Side-chain choices for a nanobody against a bacterial AMMECR1 domain protein

A binder at this site on a bacterial AMMECR1 domain-containing protein faces a mixed chemical problem. Nonpolar side chains lie beside exposed backbone and charged groups, and any polar group that loses its water on being covered needs a new partner.

The target sequence is: MLNQEEQQKLLNICKQTVEEYIKNNNILDWQIDDQNLNAHMGAFVSIYNKKELRGCVGMIKPQKPLWQTICDIAIAAATEDNRFISIQKDELIDLTYEINVLSVPKKINNWQDIILGIHGVIIKKGFRSGVFLPGVAADTGWGLEEFLSQLCYQKADLPPDAYKNDPEVEISIFTTQIIK

The starting nanobody, 125 residues long, is: EVQLLESGGGLVQPGGSLRLSCAASGRTSSIVAMGWFRQAPGKGREFVATIILNTGSTYYGDSVKGRFTISRDNSKNTAYLQMNSLRAEDTAVYYCAASQSIFFFTDSGNFYDYWGQGTQVTVSS

Co-folded model of the target and the binder:
């Protein structure tokens, strides 16, 4: 878990990286000594213009320090989320950023152990994977079985009942620390 | 529409090297990442490597990290996979893949929109 100073530093890295990239097409390099900011943790970056989502990109299986992962996915959220036109220079003053830092996912044997609103969920079969963050259940109003059916069908391109009927499906849970 | 064409496969001895290429054509401006997967006989496809085209950031499967290097030449819409210190276990059909967005899992095939036909790599003494 990141302390308040680490959270503020990570948010500043995210913000400054996006601003420098948009203004100058330059990718900042940072000198980070902090142990937790150098740990290999997954993360998501969400960018809003006022209250409207402008991009959201994540990396579940990081191979880099957290601060570097944030730099990569922040630029991607600003410019490479194909649902949206790239962030423009004149929007920068209005942007807010949200970072979700993920715990290391833990494989579970029983899908009924999932706690909606607390656990993010990854399902995997072969080279297919899907993920929902913890907040999706509140946003949709789904109960657990509908939540898992939608995760299978919409996100992993698997049958809706694969989470309970397919022994080759792996289910993992994680928690998030929200930074904003 | 994007088409991907792999080349550079072949037969190589253990410890040897091989360089694969993947040329993208068509509507290539929509591609944000290119990567490689492989499939050994009787196995599912396994993630090998991905590169994010505009930043150059790279990601590797555990089995190839340190031995393989992915790179790109954006002027040619081409990704390269340099494979060093090859082992019998690297024998597979290697598939190029491309994605229009970078959401969540660079190592999961369902996040790639376009696929090549594959090129055979055989590591044998």
């Amino acid at each position: 878990m990141l302390n308040q100073e680490e959270q503020q530093k990570l948010l500043n890295i995210c913000k400054q990286t996006v601003e420098e990239y948009i203004k100058n097409n330059n990718i900042l390099d940072w000198q980070i000594d902090d142990q937790n900011l150098n740990a290999h943790m997954g993360a998501f970056v969400s960018i809003y213009n006022k209250k409207e989502l402008r991009g959201c990109v994540g990396m579940i299986k990081p191979q880099k320090p957290l601060w570097q992962t944030i730099c990569d996915i922040a630029i991607a959220a600003a410019t490479e989320d194909n649902r949206f036109i790239s962030i423009q220079k004149d929007e920068l003053i209005d942007l807010t950023y949200e970072i979700n830092v993920l715990s290391v996912p833990k494989k579970i044997n029983n899908w009924q152990d999932i706690i909606l609103g607390i656990h993010g969920v990854i399902i995997k079969k072969g080279f297919r994977s899907g993920v929902f963050l913890p907040g999706v259940a509140a946003d949709t109003g789904w109960g657990l079985e509908e939540f898992l059916s939608q995760l299978c069908y919409q996100k992993a391109d698997l049958p809706p009942d694969a989470y309970k009927n397919d022994p080759e499906v792996e289910i993992s849970i994680f928690t998030t620390q929200i930074i904003k | 529409e994007v088409q991907l064409l792999e080349s550079g496969g072949g037969l190589v001895q253990p410890g040897g090297s091989l360089r694969l290429s993947c040329a993208a054509s068509g509507r290539t401006s929509s591609i944000v990442a290119m990567g490689w997967f492989r499939q050994a006989p009787g196995k599912g496809r396994e993630f090998v490597a991905t590169i994010i085209l505009n930043t150059g950031s790279t990601y590797y499967g555990d089995s190839v990290k340190g031995r393989f290097t992915i790179s790109r030449d954006n002027s040619k819409n081409t990704a390269y996979l340099q494979m060093n210190s090859l082992r019998a276990e690297d024998t597979a059909v290697y598939y190029c893949a491309a994605s229009q967005s970078i959401f969540f899992f660079t190592d999961s095939g369902n996040f790639y929109d376009y696929w090549g036909q594959g090129t055979q790599v055989t590591v044998s003494s």

Numbering runs sequentially along each chain and follows no antibody scheme. All structures here are computed, so every effect on binding is a prediction rather than a measurement. Each step is compared with the current lead, which at first is the starting nanobody.

Is D107->Y harmful or helpful to the complex with the target? Harmful, by prediction. In the binder's CDR3 loop, D107 forms a salt bridge with target K61. Tyrosine removes the negative charge, a likely cause of the decline, although the variant cannot be placed reliably enough to read its contacts. D107 stays.

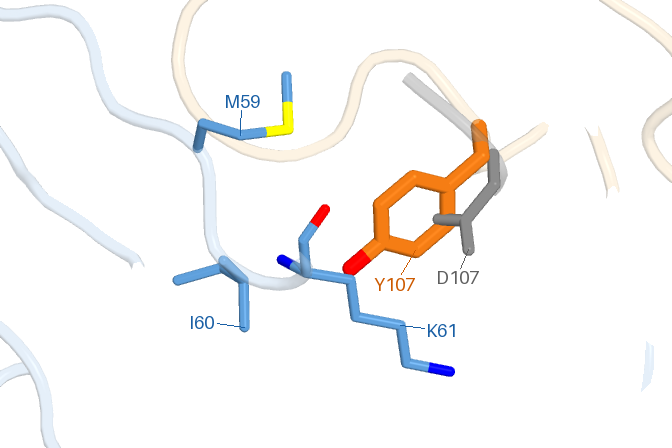
D107->Y is shown with the old side chain in gray, the new one in orange, and target M59, I60 and K61 in blue. Dashes in these pictures mark polar contacts in a single prediction; the description keeps to bonds found in a majority of the models.

If you tried S108->H, what outcome for binding would you anticipate? A large predicted decline. S108 in CDR3 hydrogen-bonds to target S129, whereas the histidine variant has no dependable modeled position. The ring may be too bulky to stand in for a small hydroxyl, and serine is retained.

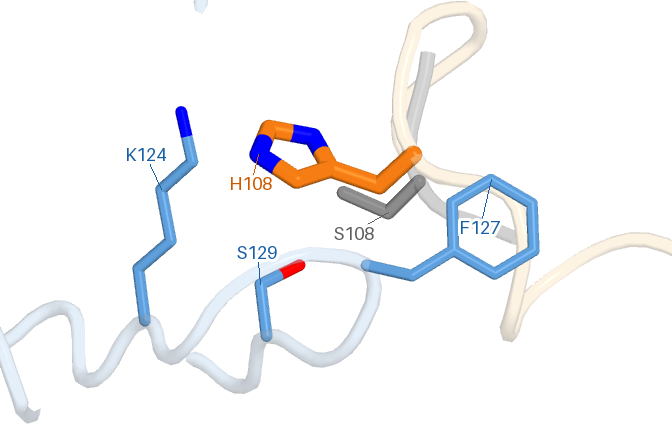
S108->H appears with target K124, F127 and S129.

How does binding shift, if at all, with N110->Q? It is predicted to shift sharply downward. N110 in CDR3 rests against target R128 and hydrogen-bonds to the backbone of S129 and K155. Glutamine offers the same amide one carbon farther out, yet yields no trustworthy complex, suggesting that these bonds need an exact reach. The current lead is unchanged.

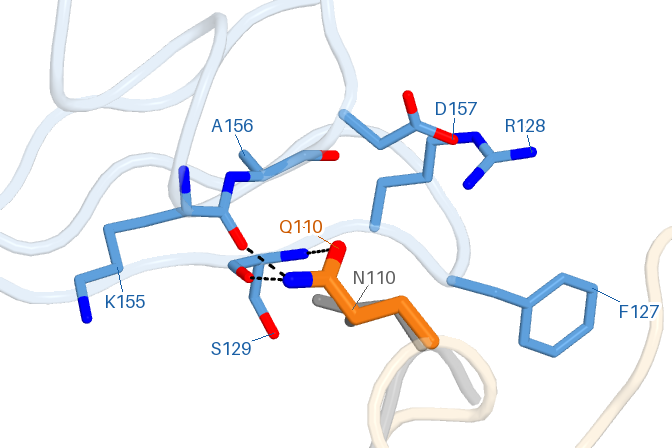
N110->Q is drawn among target residues including R128, S129 and K155.

Does T55->I harm or help the complex? It is predicted to help. T55 in CDR2 touches target I27 and I75, and isoleucine keeps both contacts while adding D72. Its nonpolar shape probably fits better along the helix bearing D72 and I75. This variant becomes the current lead.

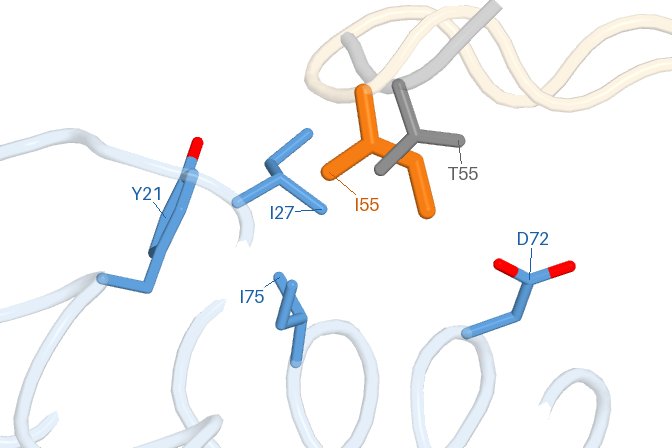
T55->I is shown beside target Y21, I27, D72 and I75.

What would you expect from F104->Y? Essentially no change in predicted binding. F104 in CDR3 lies against target F44 and V131, with a backbone hydrogen bond to I60. Tyrosine instead meets V57, M59 and A76, and its backbone pairs with both G58 and I60. The exchange appears about even, and phenylalanine stays.

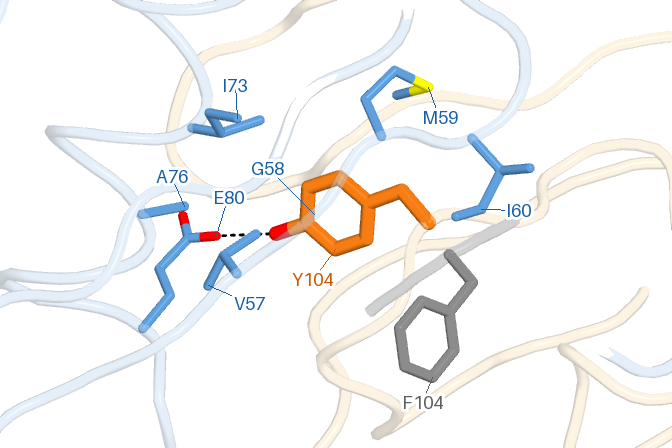
F104->Y appears with target residues including V57, G58, M59, I60 and A76.

Which way, if any, does binding move with N110->F? Far downward, in the prediction. The binder's asparagine hydrogen-bonds to the backbone of target S129 and K155, which a phenyl ring cannot do, and the variant finds no convincing placement. Together with the glutamine result, this suggests that both polarity and short length matter. N110 is kept.

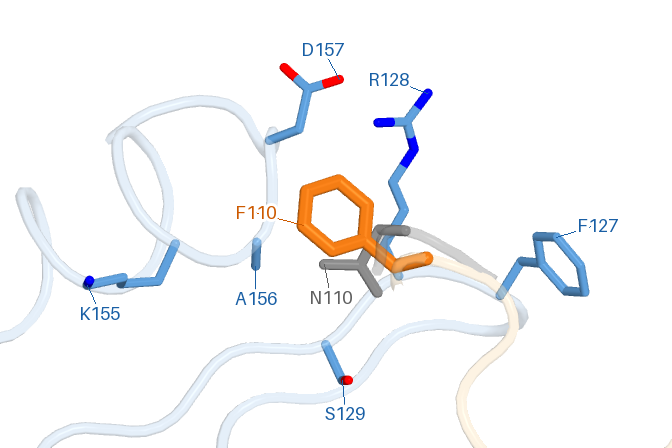
N110->F is shown near target residues including R128, S129 and K155.

Is Q100->T harmful or helpful? Neither; it is computed to be roughly neutral. This CDR3 position hydrogen-bonds to target N82 through its backbone before and after the mutation, which may explain why the side-chain swap matters so little. The current lead keeps Q100.

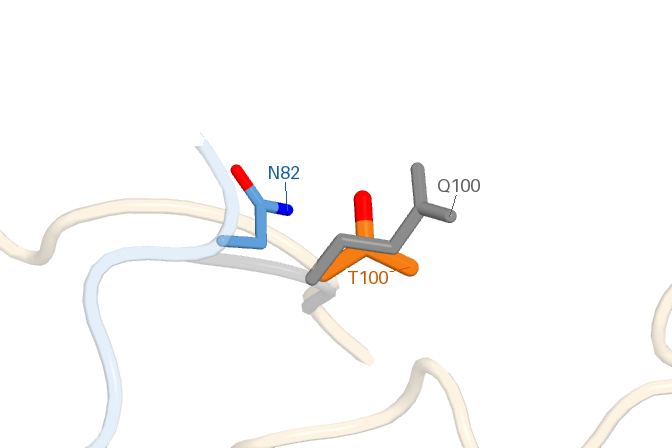
Q100->T is drawn with target N82.

What would you anticipate for binding after S108->I? A predicted decline. Isoleucine still touches target S129 but cannot make serine's hydrogen bond, and binder F105 loses its own contact with S129. As with histidine, a larger group seems a poor substitute for the small hydroxyl. The mutation is dropped.

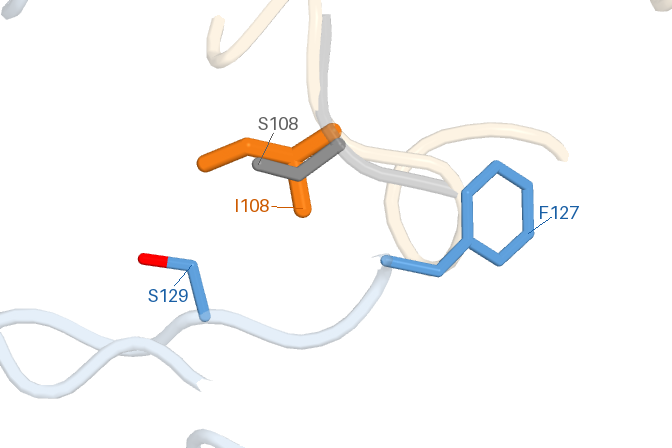
S108->I appears beside target F127 and S129.

Can you tell how binding shifts with I55->V? It shifts downward in the model. Valine preserves the contacts with target I27 and I75 but, being one carbon smaller, misses D72. That is also the pattern of the similarly sized threonine, so nonpolar character alone seems insufficient. I55 remains.

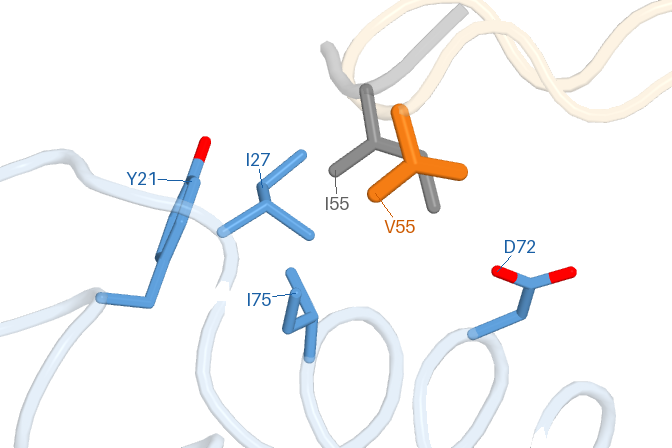
I55->V is shown with target Y21, I27, D72 and I75.

Does I102->F hurt or help the complex? Neither, as predicted binding is about the same. I102 in CDR3 only grazes target V57 and G58, while phenylalanine settles against V57, M59, I73 and A76. The contacts do not explain why this extra packing brings no gain, and the mutation is not carried forward.

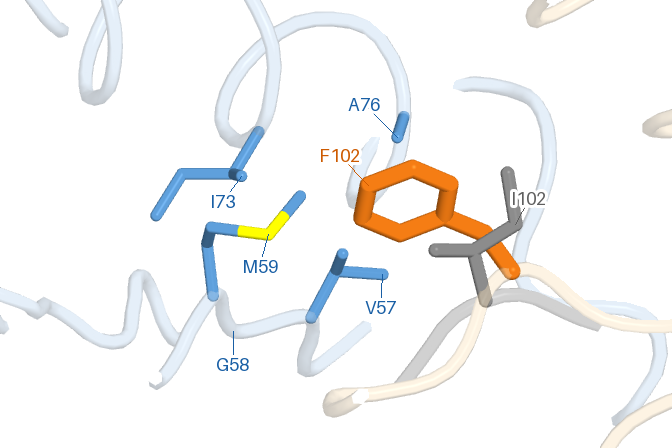
I102->F is drawn among target V57, G58, M59, I73 and A76.

If you tried S57->R, what would happen to binding? A steep decline is predicted. S57 in CDR2 hydrogen-bonds to target D72. Arginine forms a salt bridge with D72 and also lies against K64 and Q68, while the backbone of binder T58 gains a hydrogen bond to K64. These contacts look favorable and do not account for the result. One possible cost is confining a long, positive side chain beside a lysine. Serine stays.

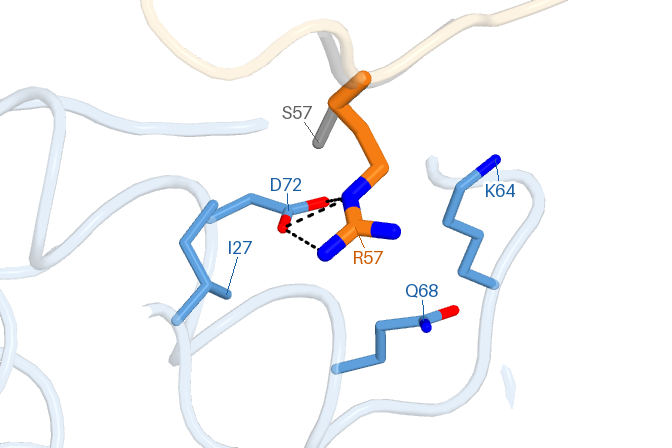
S57->R appears with target I27, K64, Q68 and D72.

How does binding respond, if at all, to V32->Y? It is predicted to fall. Both valine and tyrosine at this CDR1 position touch target E80, so the contacts leave the reason open, though the larger ring may be harder to accommodate. The current lead keeps V32.

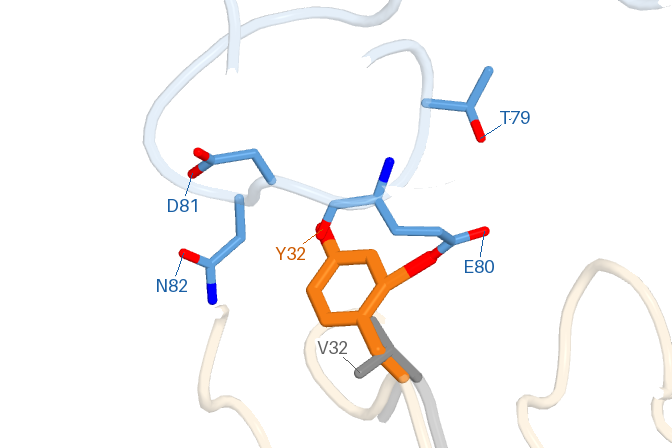
V32->Y is shown beside target T79, E80, D81 and N82.

Is I52->H harmful or helpful to the complex? Helpful, according to the prediction. I52 in CDR2 has no consistent target partner, whereas histidine hydrogen-bonds to target E80. Nearby, binder N54 loses its hydrogen bond to target Y21 and its packing against E80, and binder I55 loses touch with target I27. Giving the carboxylate a new polar partner apparently outweighs these losses. H52 joins I55 in the current lead.

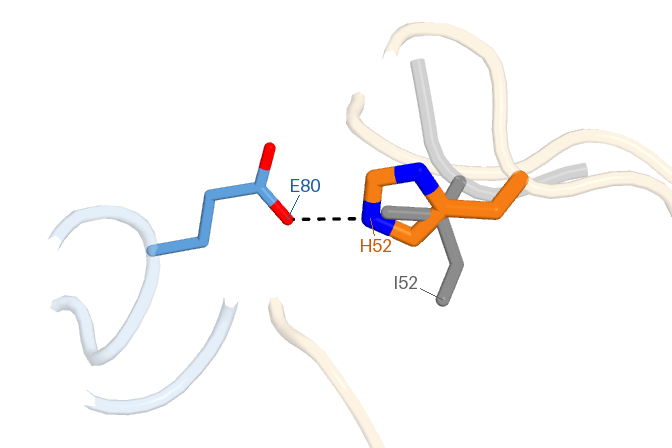
I52->H is drawn with target E80.

What outcome would you expect from I55->F? A decline in predicted binding. In the current lead, I55 touches target D72 and I75. Phenylalanine keeps I75 and regains I27 but gives up D72. Threonine and valine also lack that contact, which suggests that isoleucine's particular shape counts for more than bulk. Isoleucine is retained.

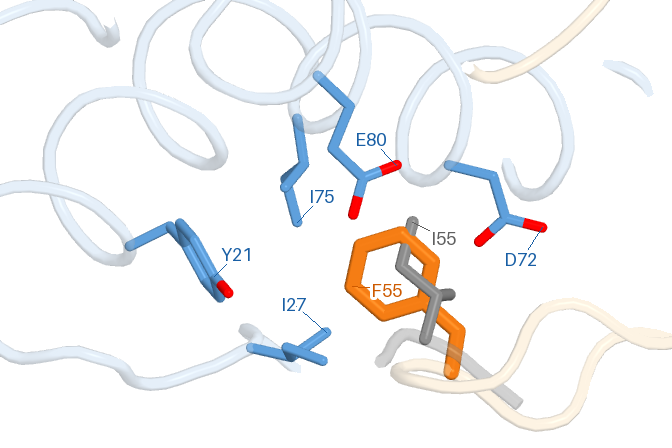
I55->F appears among target Y21, I27, D72, I75 and E80.

How does binding shift, if at all, with I102->P? It shifts upward in the prediction. The binder's isoleucine touches target V57, and proline touches both V57 and A76. Its neighbor F103 gains contacts with target V57, M59 and D72, while binder T106 loses M59. Proline restricts the backbone and may hold CDR3 in a shape that seats F103 better, which would explain why the added bulk of phenylalanine at 102 does not have the same effect. The mutation is kept.

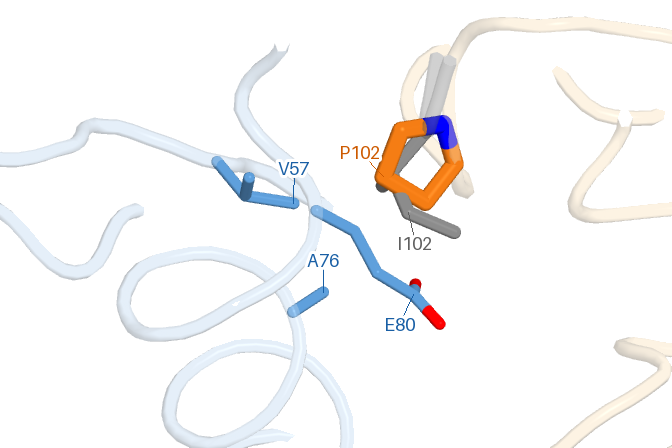
I102->P is shown with target V57, A76 and E80.

The best design overall carries I52->H + T55->I + I102->P. It is predicted to bind far better than the start, and its interface is modeled with confidence. Its sequence is: EVQLLESGGGLVQPGGSLRLSCAASGRTSSIVAMGWFRQAPGKGREFVATIHLNIGSTYYGDSVKGRFTISRDNSKNTAYLQMNSLRAEDTAVYYCAASQSPFFFTDSGNFYDYWGQGTQVTVSS

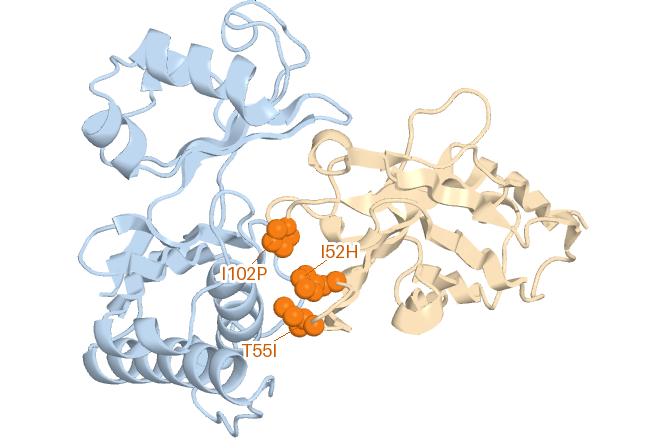
The whole final complex shows the target in pale blue and the binder in pale orange, with side chains that differ from the start as orange spheres.

Against this target, the predictions favor a nonpolar CDR3 core. Binder P102 and F103 cover target V57 and A76, with F103 extending to M59, D72 and I73. Binder F104 meets target F44 and pairs its backbone with G58 and I60, while binder F105 lies across target I60, I122 and the strand from S129 to V131. Tyrosine at binder position 104 and threonine at 100 are tolerated without benefit.

Around that core, the predictions favor closely matched polar groups: binder H52 for target E80, S57 for D72, D107 for K61, S108 for S129, and N110 for the backbone of S129 and K155. They also prefer isoleucine at binder position 55, against target D72 and I75, and valine over tyrosine at 32. The changes to avoid are losing the negative charge at 107 and putting longer or bulkier side chains at 57, 108 or 110, even when they seem to offer more contacts.